Designing an antibody against a Bacillota cadherin-like protein

The target is a dystroglycan-type cadherin-like domain-containing protein from Bacillota, possibly just one domain of it: MEKIEFISNDDKQLFENKGEPPVCEAPDETQPAYIGIPFSIDIIISDPDGEITEVEVVNFPPWASLNMLTELPAADAIASISGSPGPDDEGFYDMSIVATDNDGNQTTSSLKIKVTDYGFSDDPPGVA

The starting antibody Fv is: VH: EVQLVESGGGLVQPGGSLRLSCAASGFTFSKYYMTWVRQAPGKGLEWVSVIYLRDYRYYADSVKGRFTISRHNSKNTLFLQMNSLRAEDTAVYYCARNDNVKGMDVWGQGTTVTVSS VL: DIQMTQSPSSLSASVGDRVTITCRASQSIDGFLNWYQQKPGKAPKLLIFAANHLQTGAPSRFSGSGSGTDFTLTISSLQPEDFATYYCQQYLGSLSWTFGQGTKLEIK

Structure prediction before any mutation:
């Protein structure tokens, strides 16, 4: 569980609707990952009229972790999602990246990863 | 064939400007982060800048405020606008595509920038 | 920033020799390390990715090993076309990608 800032149920009632929500940019396409090979992707998060105070990932793959490359709070932040899938991690993962700004607005973005064996991709004569 | 071809290098005086281009082919350009790396004469490789899928951009401290990376996805072209050039910006400039698994897996041939009085 | 230090800075070897080049990171980069080969007047070319995975088209005499902070590139039997400069590069996180200073390999 990775919470950078604590928010209670009562805090939700104190927030007024303000400005624009955060923008979280993740690729739409399923990202390939491979057993035994390190994977890393950077997710750009920005707030048009304020600061990002919290970033959380829901449905995290068991082989991955979140590393904030930007100290929060910040108007622009980079979150790195990385890990090394093991042999039992083959499959499809659809995680949610939830960003919260200083006004309590939230944005949720999907990040999809498919883990397979590396040795099944390609080769040769037609590659060139 | 996956290819990257840089152009726009040349001789320029200190304080001048140049715009480098990188033409991409053989892959879906809009799905890759793109990177500029430079190499001063007789020196090693130095990362310059990266641009993410759309608009987010990051720069080495040595070029912040002077260089602007950009991309035109429908033309499969990456750019580097270089302003307020200094002698220490003299280098061969390479573009490279960034893959989440392999890092910078395809590089262009480079274009040479010389900043000299 | 993560500093990458290569050793040696240069070396000379004969065709057929086994050659080893090392790269150290100032902090753990797990397996996020690439090796590049650069011949004079040419662009760098990816040789090894993820510390120990040979790039398609690279000769099988090249191998990589290591994780964490200490990494090694090995050429099992040096060939004349292996005359080049070799760079390691960490790619853990996108804000501080750094290269080693390079190792120039000269054939005797």
């Amino acid at each position: 569980m990775e919470k950078i800032e604590f928010i209670s149920n009562d805090d939700k009632q104190l927030f007024e609707n303000k400005g624009e929500p955060p923008v979280c940019e993740a690729p739409d396409e399923t990202q390939p990952a491979y057993i035994g090979i390190p994977f890393s992707i950077d997710i750009i998060i920005s707030d048009p009229d304020g600061e990002i105070t919290e970033v959380e990932v829901v449905n995290f793959p068991p082989w991955a972790s979140l590393n904030m490359l930007t100290e929060l709070p910040a108007a622009d932040a980079i979150a790195s999602i990385s890990g090394s899938p093991g042999p039992d991690d083959e499959g499809f993962y659809d995680m949610s990246i939830v960003a919260t700004d200083n006004d309590g607005n939230q944005t949720t973005s999907s990040l999809k990863i498919k883990v397979t064996d590396y040795g099944f991709s390609d080769d040769p004569p037609g590659v060139a | 064939e996956v290819q990257l071809v840089e152009s726009g290098g040349g001789l320029v005086q200190p304080g001048g400007s140049l715009r480098l281009s990188c033409a991409a082919s053989g892959f879906t350009f809009s799905k890759y982060y793109m990177t500029w790396v430079r190499q001063a004469p007789g020196k090693g490789l130095e990362w310059v800048s990266v641009i993410y899928l759309r608009d987010y951009r990051y720069y080495a401290d040595s070029v912040k405020g002077r260089f602007t990376i950009s991309r035109h996805n429908s033309k499969n072209t990456l750019f580097l606008q270089m302003n307020s050039l200094r002698a220490e910006d003299t280098a061969v400039y390479y573009c490279a595509r960034n893959d989440n698994v392999k890092g910078m897996d395809v590089w262009g041939q480079g274009t040479t920038v010389t900043v000299s009085s | 920033d993560i500093q990458m230090t290569q050793s040696p800075s240069s070396l000379s070897a004969s065709v057929g020799d086994r050659v080893t080049i090392t790269c150290r990171a100032s902090q753990s980069i797990d397996g996020f390390l690439n090796w590049y080969q650069q011949k004079p007047g040419k662009a760098p070319k990816l040789l090894i990715f993820a510390a120990n995975h040979l790039q398609t088209g690279a000769p099988s005499r090249f191998s990589g090993s290591g994780s964490g902070t200490d990494f090694t590139l090995t050429i099992s039997s040096l060939q004349p076309e292996d005359f080049a400069t070799y760079y390691c590069q960490q790619y853990l996180g996108s804000l501080s990608w750094t290269f080693g200073q390079g190792t120039k390999l000269e054939i005797k």

Heavy-chain residues carry the prefix H:, light-chain residues L:, and target residues none; numbering is sequential along each chain. The site includes an acidic loop around Glu25, a strand bearing Ser40 and Asp42, and nonpolar surface at Pro38, Phe39, Ile44 and Ile78. All structures and binding effects here are computed, not measured. Each step modifies the incumbent, the best design so far, and is compared with it.

Step 1. H:Tyr56 lies against Glu25 and Ile44 and hydrogen-bonds to Ser46, while framework residue L:Phe49 contacts Tyr118. What follows from H:Y56S/L:F49D? Result: Predicted affinity falls sharply, and no reliable complex emerges. Two aromatic rings go and a negative charge arrives near an acidic target, so either change could be responsible.

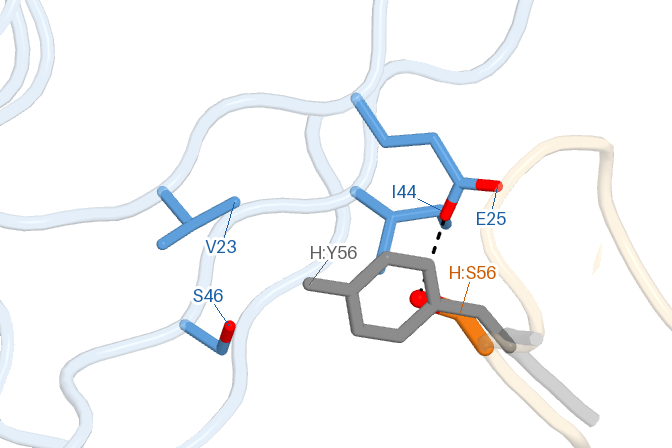
H:Y56S near Glu25, Ile44 and Ser46, with the old side chain gray, the new one orange and target residues blue. The close-ups each come from a single predicted structure, whose polar contacts are dashed; the discussion ignores those that don't recur across predictions.

Step 2. H:Tyr33, in CDR-H1, hydrogen-bonds to the backbone of Asp42. How does H:Y33W fare? Result: It scores far below the incumbent, with no dependable binding mode. Tryptophan lacks the hydroxyl and may be too bulky beside this strand.

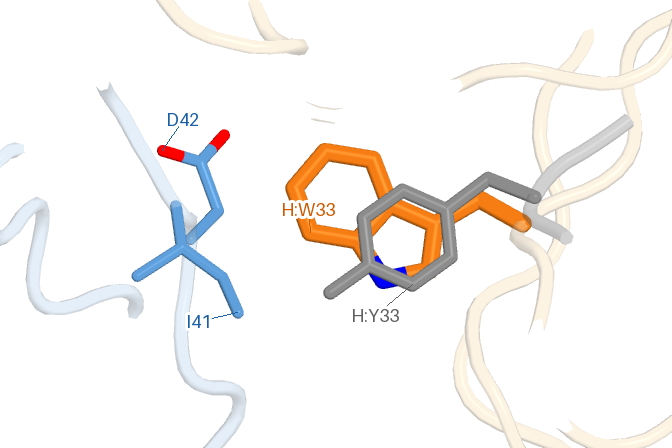
H:Y33W beside Ile41 and Asp42.

Step 3. H:Tyr56 still meets Glu25, Ile44 and Ser46, L:His53 touches Ile37, and L:Gly93 grazes Asp42 and Leu69. What does H:Y56S/L:H53Q/L:G93S do? Result: It is predicted to strengthen binding and becomes the incumbent. H:Ser56 hydrogen-bonds to Glu25 and still reaches Ile44, L:Gln53 keeps Ile37, and L:Ser93 has no lasting contact. A small hydroxyl donor plausibly suits the carboxylate, though credit is shared. Suspicion for step 1 now leans toward L:F49D.

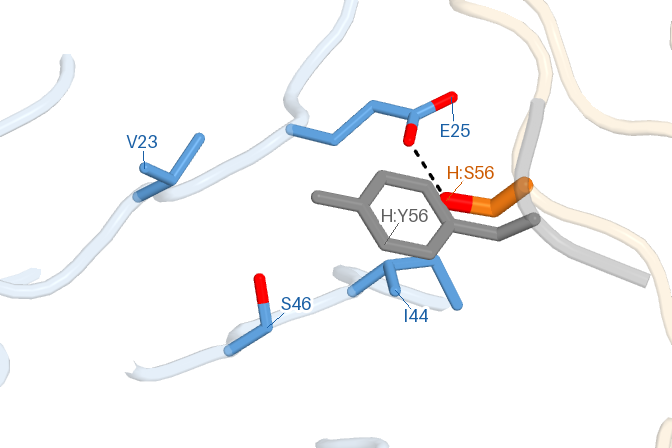
H:Y56S with Glu25, Ile44 and Ser46.

Step 4. In CDR-H3, H:Asn100 hydrogen-bonds to Gln31, nestles against Phe39 and Ile41, and pairs backbone to backbone with Ser40. L:Gly31 brushes Pro38. Where does H:N100W/L:G31D lead? Result: The pair is computed to be highly unfavorable and cannot be placed reliably. Tryptophan probably overfills a snug polar position, and the added acid may contribute.

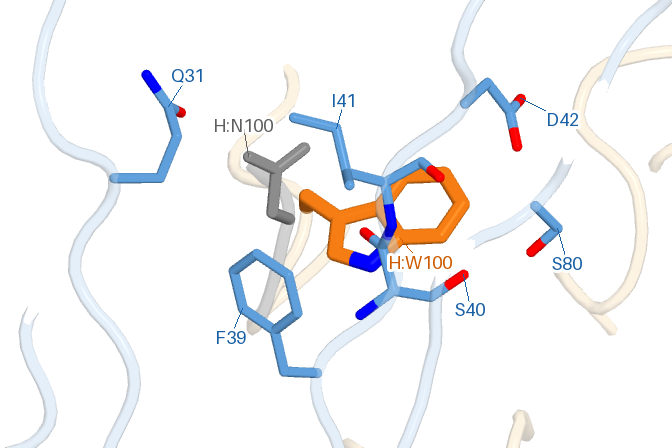
H:N100W laid onto the earlier design's pose, among Gln31, Phe39, Ser40 and Ile41.

Step 5. H:Tyr52 hydrogen-bonds to Asp42 and rests against it and Ile44. H:Val101 touches Tyr34, while L:Thr56 has no stable contact. What comes of H:Y52G/H:V101P/L:T56R? Result: It underperforms badly in silico, leaving the binding mode uncertain. Glycine removes both ring and hydroxyl, and proline may distort CDR-H3; the effects cannot be separated.

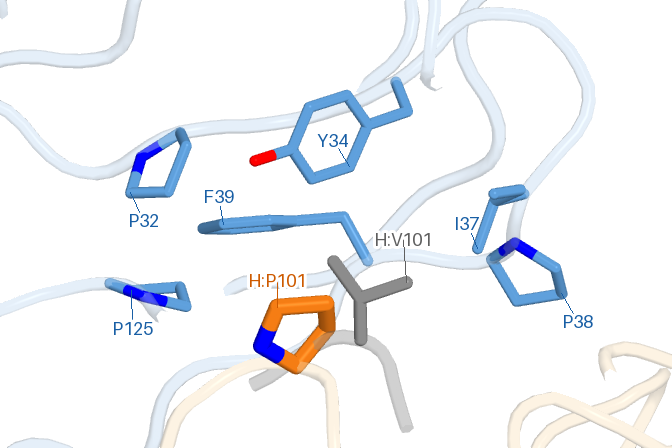
H:V101P near Tyr34, Pro38 and Phe39.

Step 6. H:Arg54, in CDR-H2, hydrogen-bonds to the Cys24 backbone and engages Glu25; L:Ser96 makes no regular contact. What is the effect of H:R54K/L:S96N? Result: Predicted affinity rises, and both changes are kept. H:Lys54 stays against Glu25, hydrogen-bonds to the Ala26 backbone and forms a salt bridge with Asp28, while L:Asn96 remains unengaged. Lysine may position its charge better along this acidic loop, but it is not tested alone.

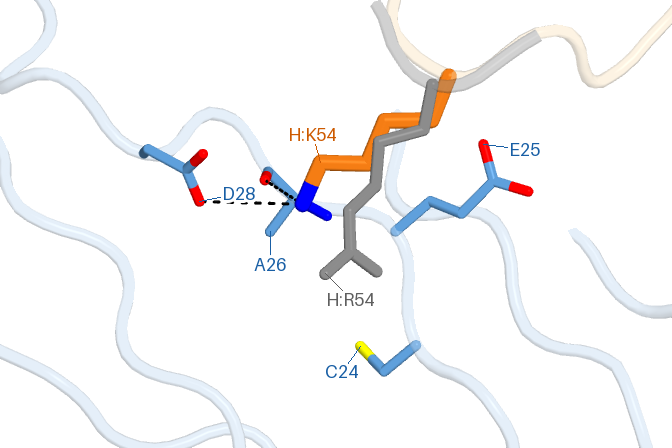
H:R54K beside Cys24, Glu25, Ala26 and Asp28.

Step 7. H:Arg57 has no consistent target contact, and L:Leu92 only skims Ser40 and Ser80. How does H:R57S/L:L92M compare? Result: It scores above the incumbent and replaces it. Neither new residue holds a contact, so the interface offers no clear explanation.

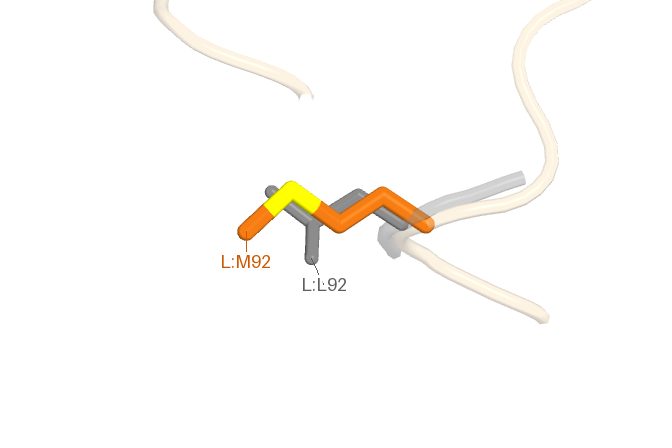
L:L92M, with no target residue close enough to draw.

Step 8. H:Tyr52 bonds to Asp42 and now lies against both Ile44 and Ile78; H:Asn98 has no persistent contact. What happens with H:Y52D/H:N98I? Result: The pair is predicted to weaken binding greatly, and no trustworthy complex forms. Aspartate would face Asp42 with a like charge and leave the isoleucines uncovered, although H:Ile98 could also disturb its loop.

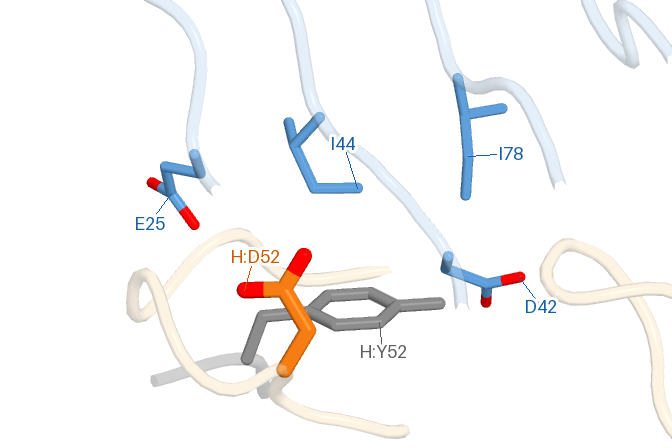
H:Y52D laid onto the earlier design's pose, near Asp42, Ile44 and Ile78.

Step 9. H:Tyr33 bonds to the Asp42 backbone, H:Asp55 lightly touches Glu25, and L:Ile29 has no firm contact. What should we expect of H:Y33P/H:D55G/L:I29V? Result: The variant outperforms the incumbent in silico and takes over. H:Pro33 and L:Val29 hold no contacts, H:Gly55 still grazes Glu25, and the binder shifts, bringing H:Asn100 against Ser40. Removing an acid near Glu25 may ease repulsion. The tyrosine's bond is dispensable here, which suggests that bulk was the trouble in step 2.

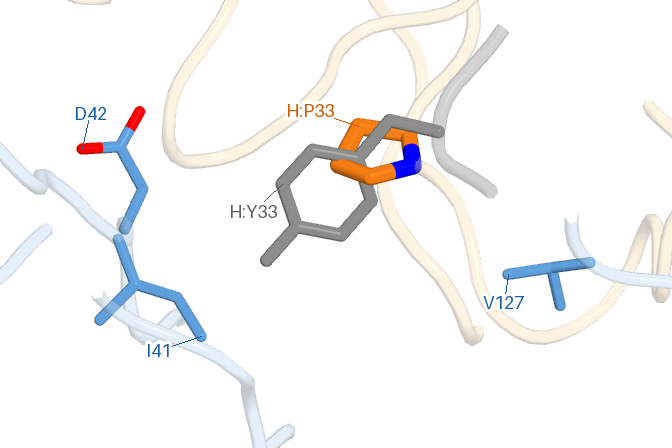
H:Y33P near Ile41, Asp42 and Val127.

Step 10. H:Asn100 engages Gln31 and Phe39 through Ile41, L:Phe32 covers Pro38 through Ser40, and L:Phe49 meets Tyr118. How does H:N100Y/L:F32V/L:F49L perform? Result: Predicted affinity falls steeply. In a shifted pose, H:Tyr100 bonds to the Glu25 backbone and touches Pro27 and Ile41, but the Gln31 and Ser40 bonds are gone. Both new light-chain residues disengage, H:Tyr52 leaves Asp42 for Glu25, and H:Ser56 loses Ile44. New H:Lys54 contacts with Val23 and Cys24 apparently cannot compensate.

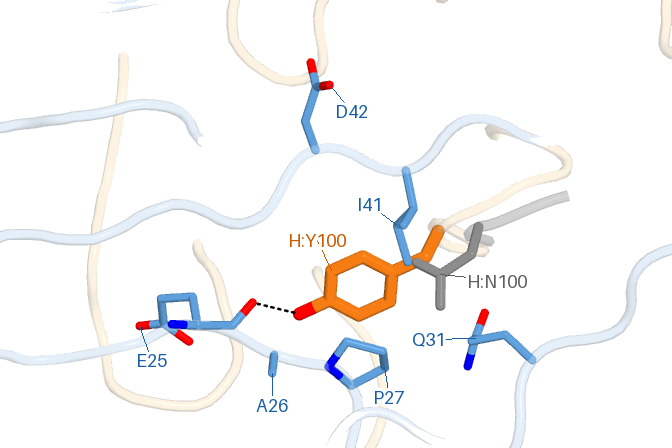
H:N100Y near Glu25, Pro27, Gln31 and Ile41, with the old binder laid onto the new pose.

Step 11. H:Gly55 brushes Glu25, H:Tyr58 rests against Ile44 and Ile78, and L:Phe32 spans Pro38 through Ser40. What does H:G55Q/H:Y58F/L:F32M bring? Result: It scores about level with the incumbent, which stays. H:Gln55 is unengaged, H:Phe58 keeps both isoleucines, and L:Met32 retains Pro38 and Ser40 but not Phe39. Unless effects cancel, the H:Tyr58 hydroxyl matters little and methionine can replace the light-chain ring.

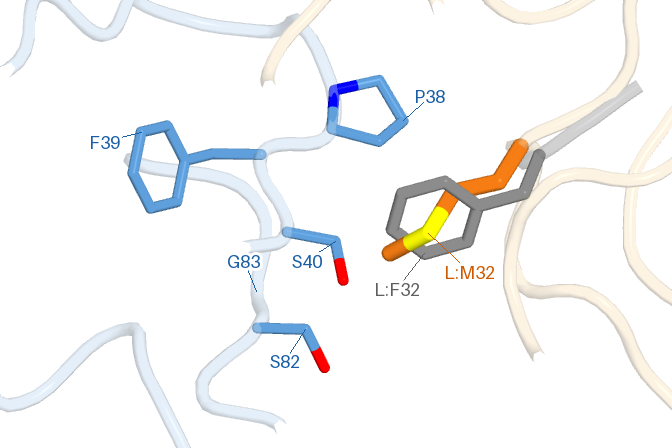
L:F32M against Pro38, Phe39 and Ser40.

Step 12. H:Tyr58 contacts Ile44 and Ile78, and L:Phe49 contacts Tyr118. What about H:Y58M/L:F49M? Result: This is computed to be strongly unfavorable, with no credible placement on the target. Flexible methionine may substitute poorly for a flat ring at either site. Every replacement of L:Phe49 has accompanied a large predicted loss, though always alongside other changes.

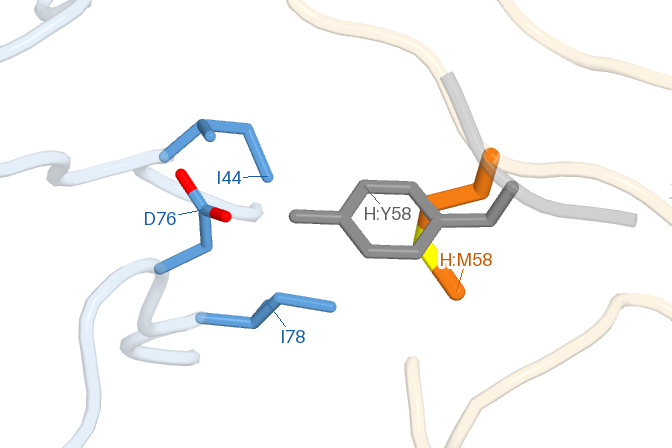
H:Y58M near Ile44, Asp76 and Ile78.

Step 13. L:Trp97, in CDR-L3, makes only glancing contact with Asp42. What does L:W97T do alone? Result: It is predicted to strengthen binding and is carried forward. L:Thr97 has no sustained contact, but its neighbors rearrange: the L:Met92 backbone bonds to Ser40, L:Ser93 bonds to Asp42, and L:Ser94 now uses its backbone rather than its side chain for Asp42. Removing bulk probably lets the loop settle against the strand.

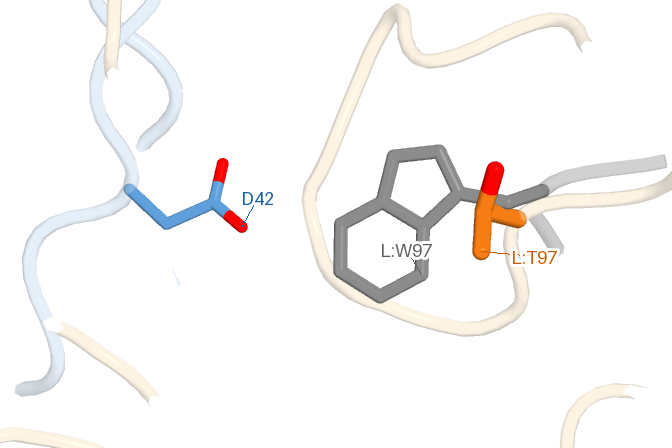
L:W97T near Asp42.

Step 14. H:Asn100 still bonds to Gln31 and Ser40 and touches Phe39 and Ile41. How does H:N100G compare? Result: It scores below the incumbent. Glycine preserves the backbone pairing with Ser40 but loses the other contacts, while H:Lys54 gains a bond to the Cys24 backbone. The asparagine side chain therefore seems to contribute in its own right.

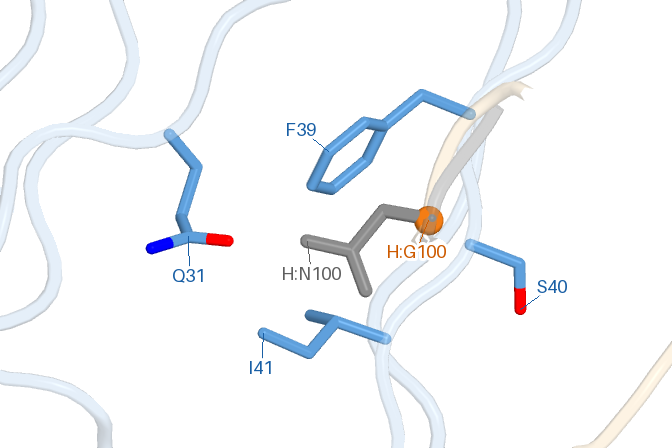
H:N100G among Gln31, Phe39, Ser40 and Ile41.

Step 15. H:Tyr52 hydrogen-bonds to Asp42 and lies against it and Ile44. What is the outcome of H:Y52R? Result: Predicted affinity falls drastically, and no convincing complex appears. Arginine could in principle pair with Asp42, but charge apparently cannot replace a rigid ring that positions a hydroxyl while covering nonpolar surface. That reading also fits glycine and aspartate here.

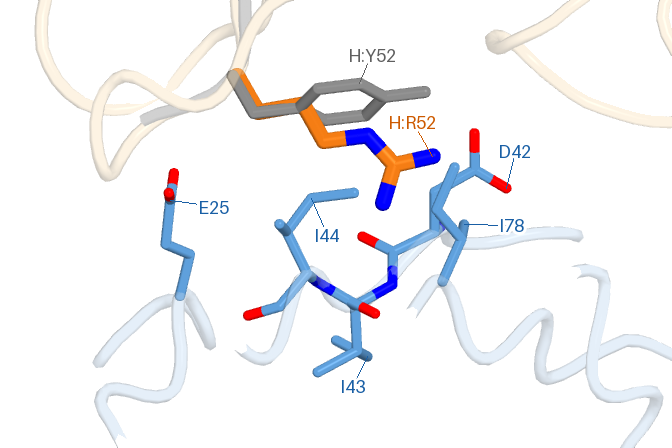
H:Y52R laid onto the earlier design's pose, near Glu25, Asp42, Ile44 and Ile78.

The best design comes from step 13, has a confidently modelled interface and scores far above the start: VH: EVQLVESGGGLVQPGGSLRLSCAASGFTFSKYPMTWVRQAPGKGLEWVSVIYLKGSSYYADSVKGRFTISRHNSKNTLFLQMNSLRAEDTAVYYCARNDNVKGMDVWGQGTTVTVSS VL: DIQMTQSPSSLSASVGDRVTITCRASQSVDGFLNWYQQKPGKAPKLLIFAANQLQTGAPSRFSGSGSGTDFTLTISSLQPEDFATYYCQQYMSSLNTTFGQGTKLEIK

It carries H:Y33P/H:R54K/H:D55G/H:Y56S/H:R57S and L:I29V/L:H53Q/L:L92M/L:G93S/L:S96N/L:W97T.

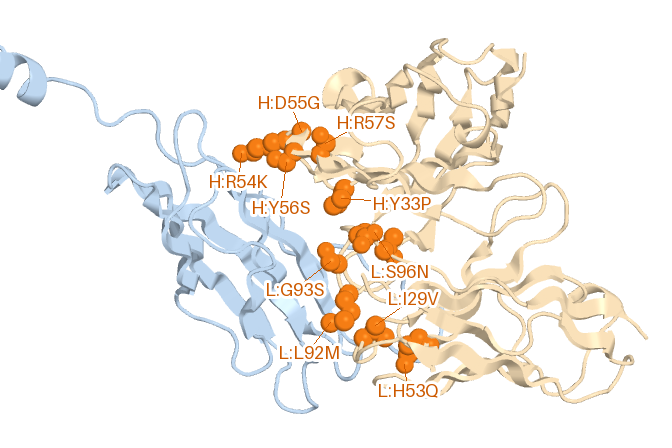
The final complex, target pale blue and binder pale orange, with side chains that differ from the start as orange spheres.

What does this target want? The predictions favor hydrogen bonds along the Ser40–Asp42 strand, supplied by H:Tyr52, a compact polar H:Asn100 that also reaches Gln31, and L:Met92 through L:Ser94, helped by a small residue at L:97. Around that core they favor nonpolar cover: an aromatic at H:58 for Ile44 and Ile78, phenylalanine or methionine at L:32 for Pro38, and probably L:Phe49 for Tyr118. Beside Glu25, they favor H:Lys54 and H:Ser56 with no acid between them, though this evidence comes from combined changes. They argue against replacing H:Tyr52, stripping the side chain from H:100, putting tryptophan at H:33 or L:97 and, less certainly, placing large rings at H:100 or new acids against this already acidic surface.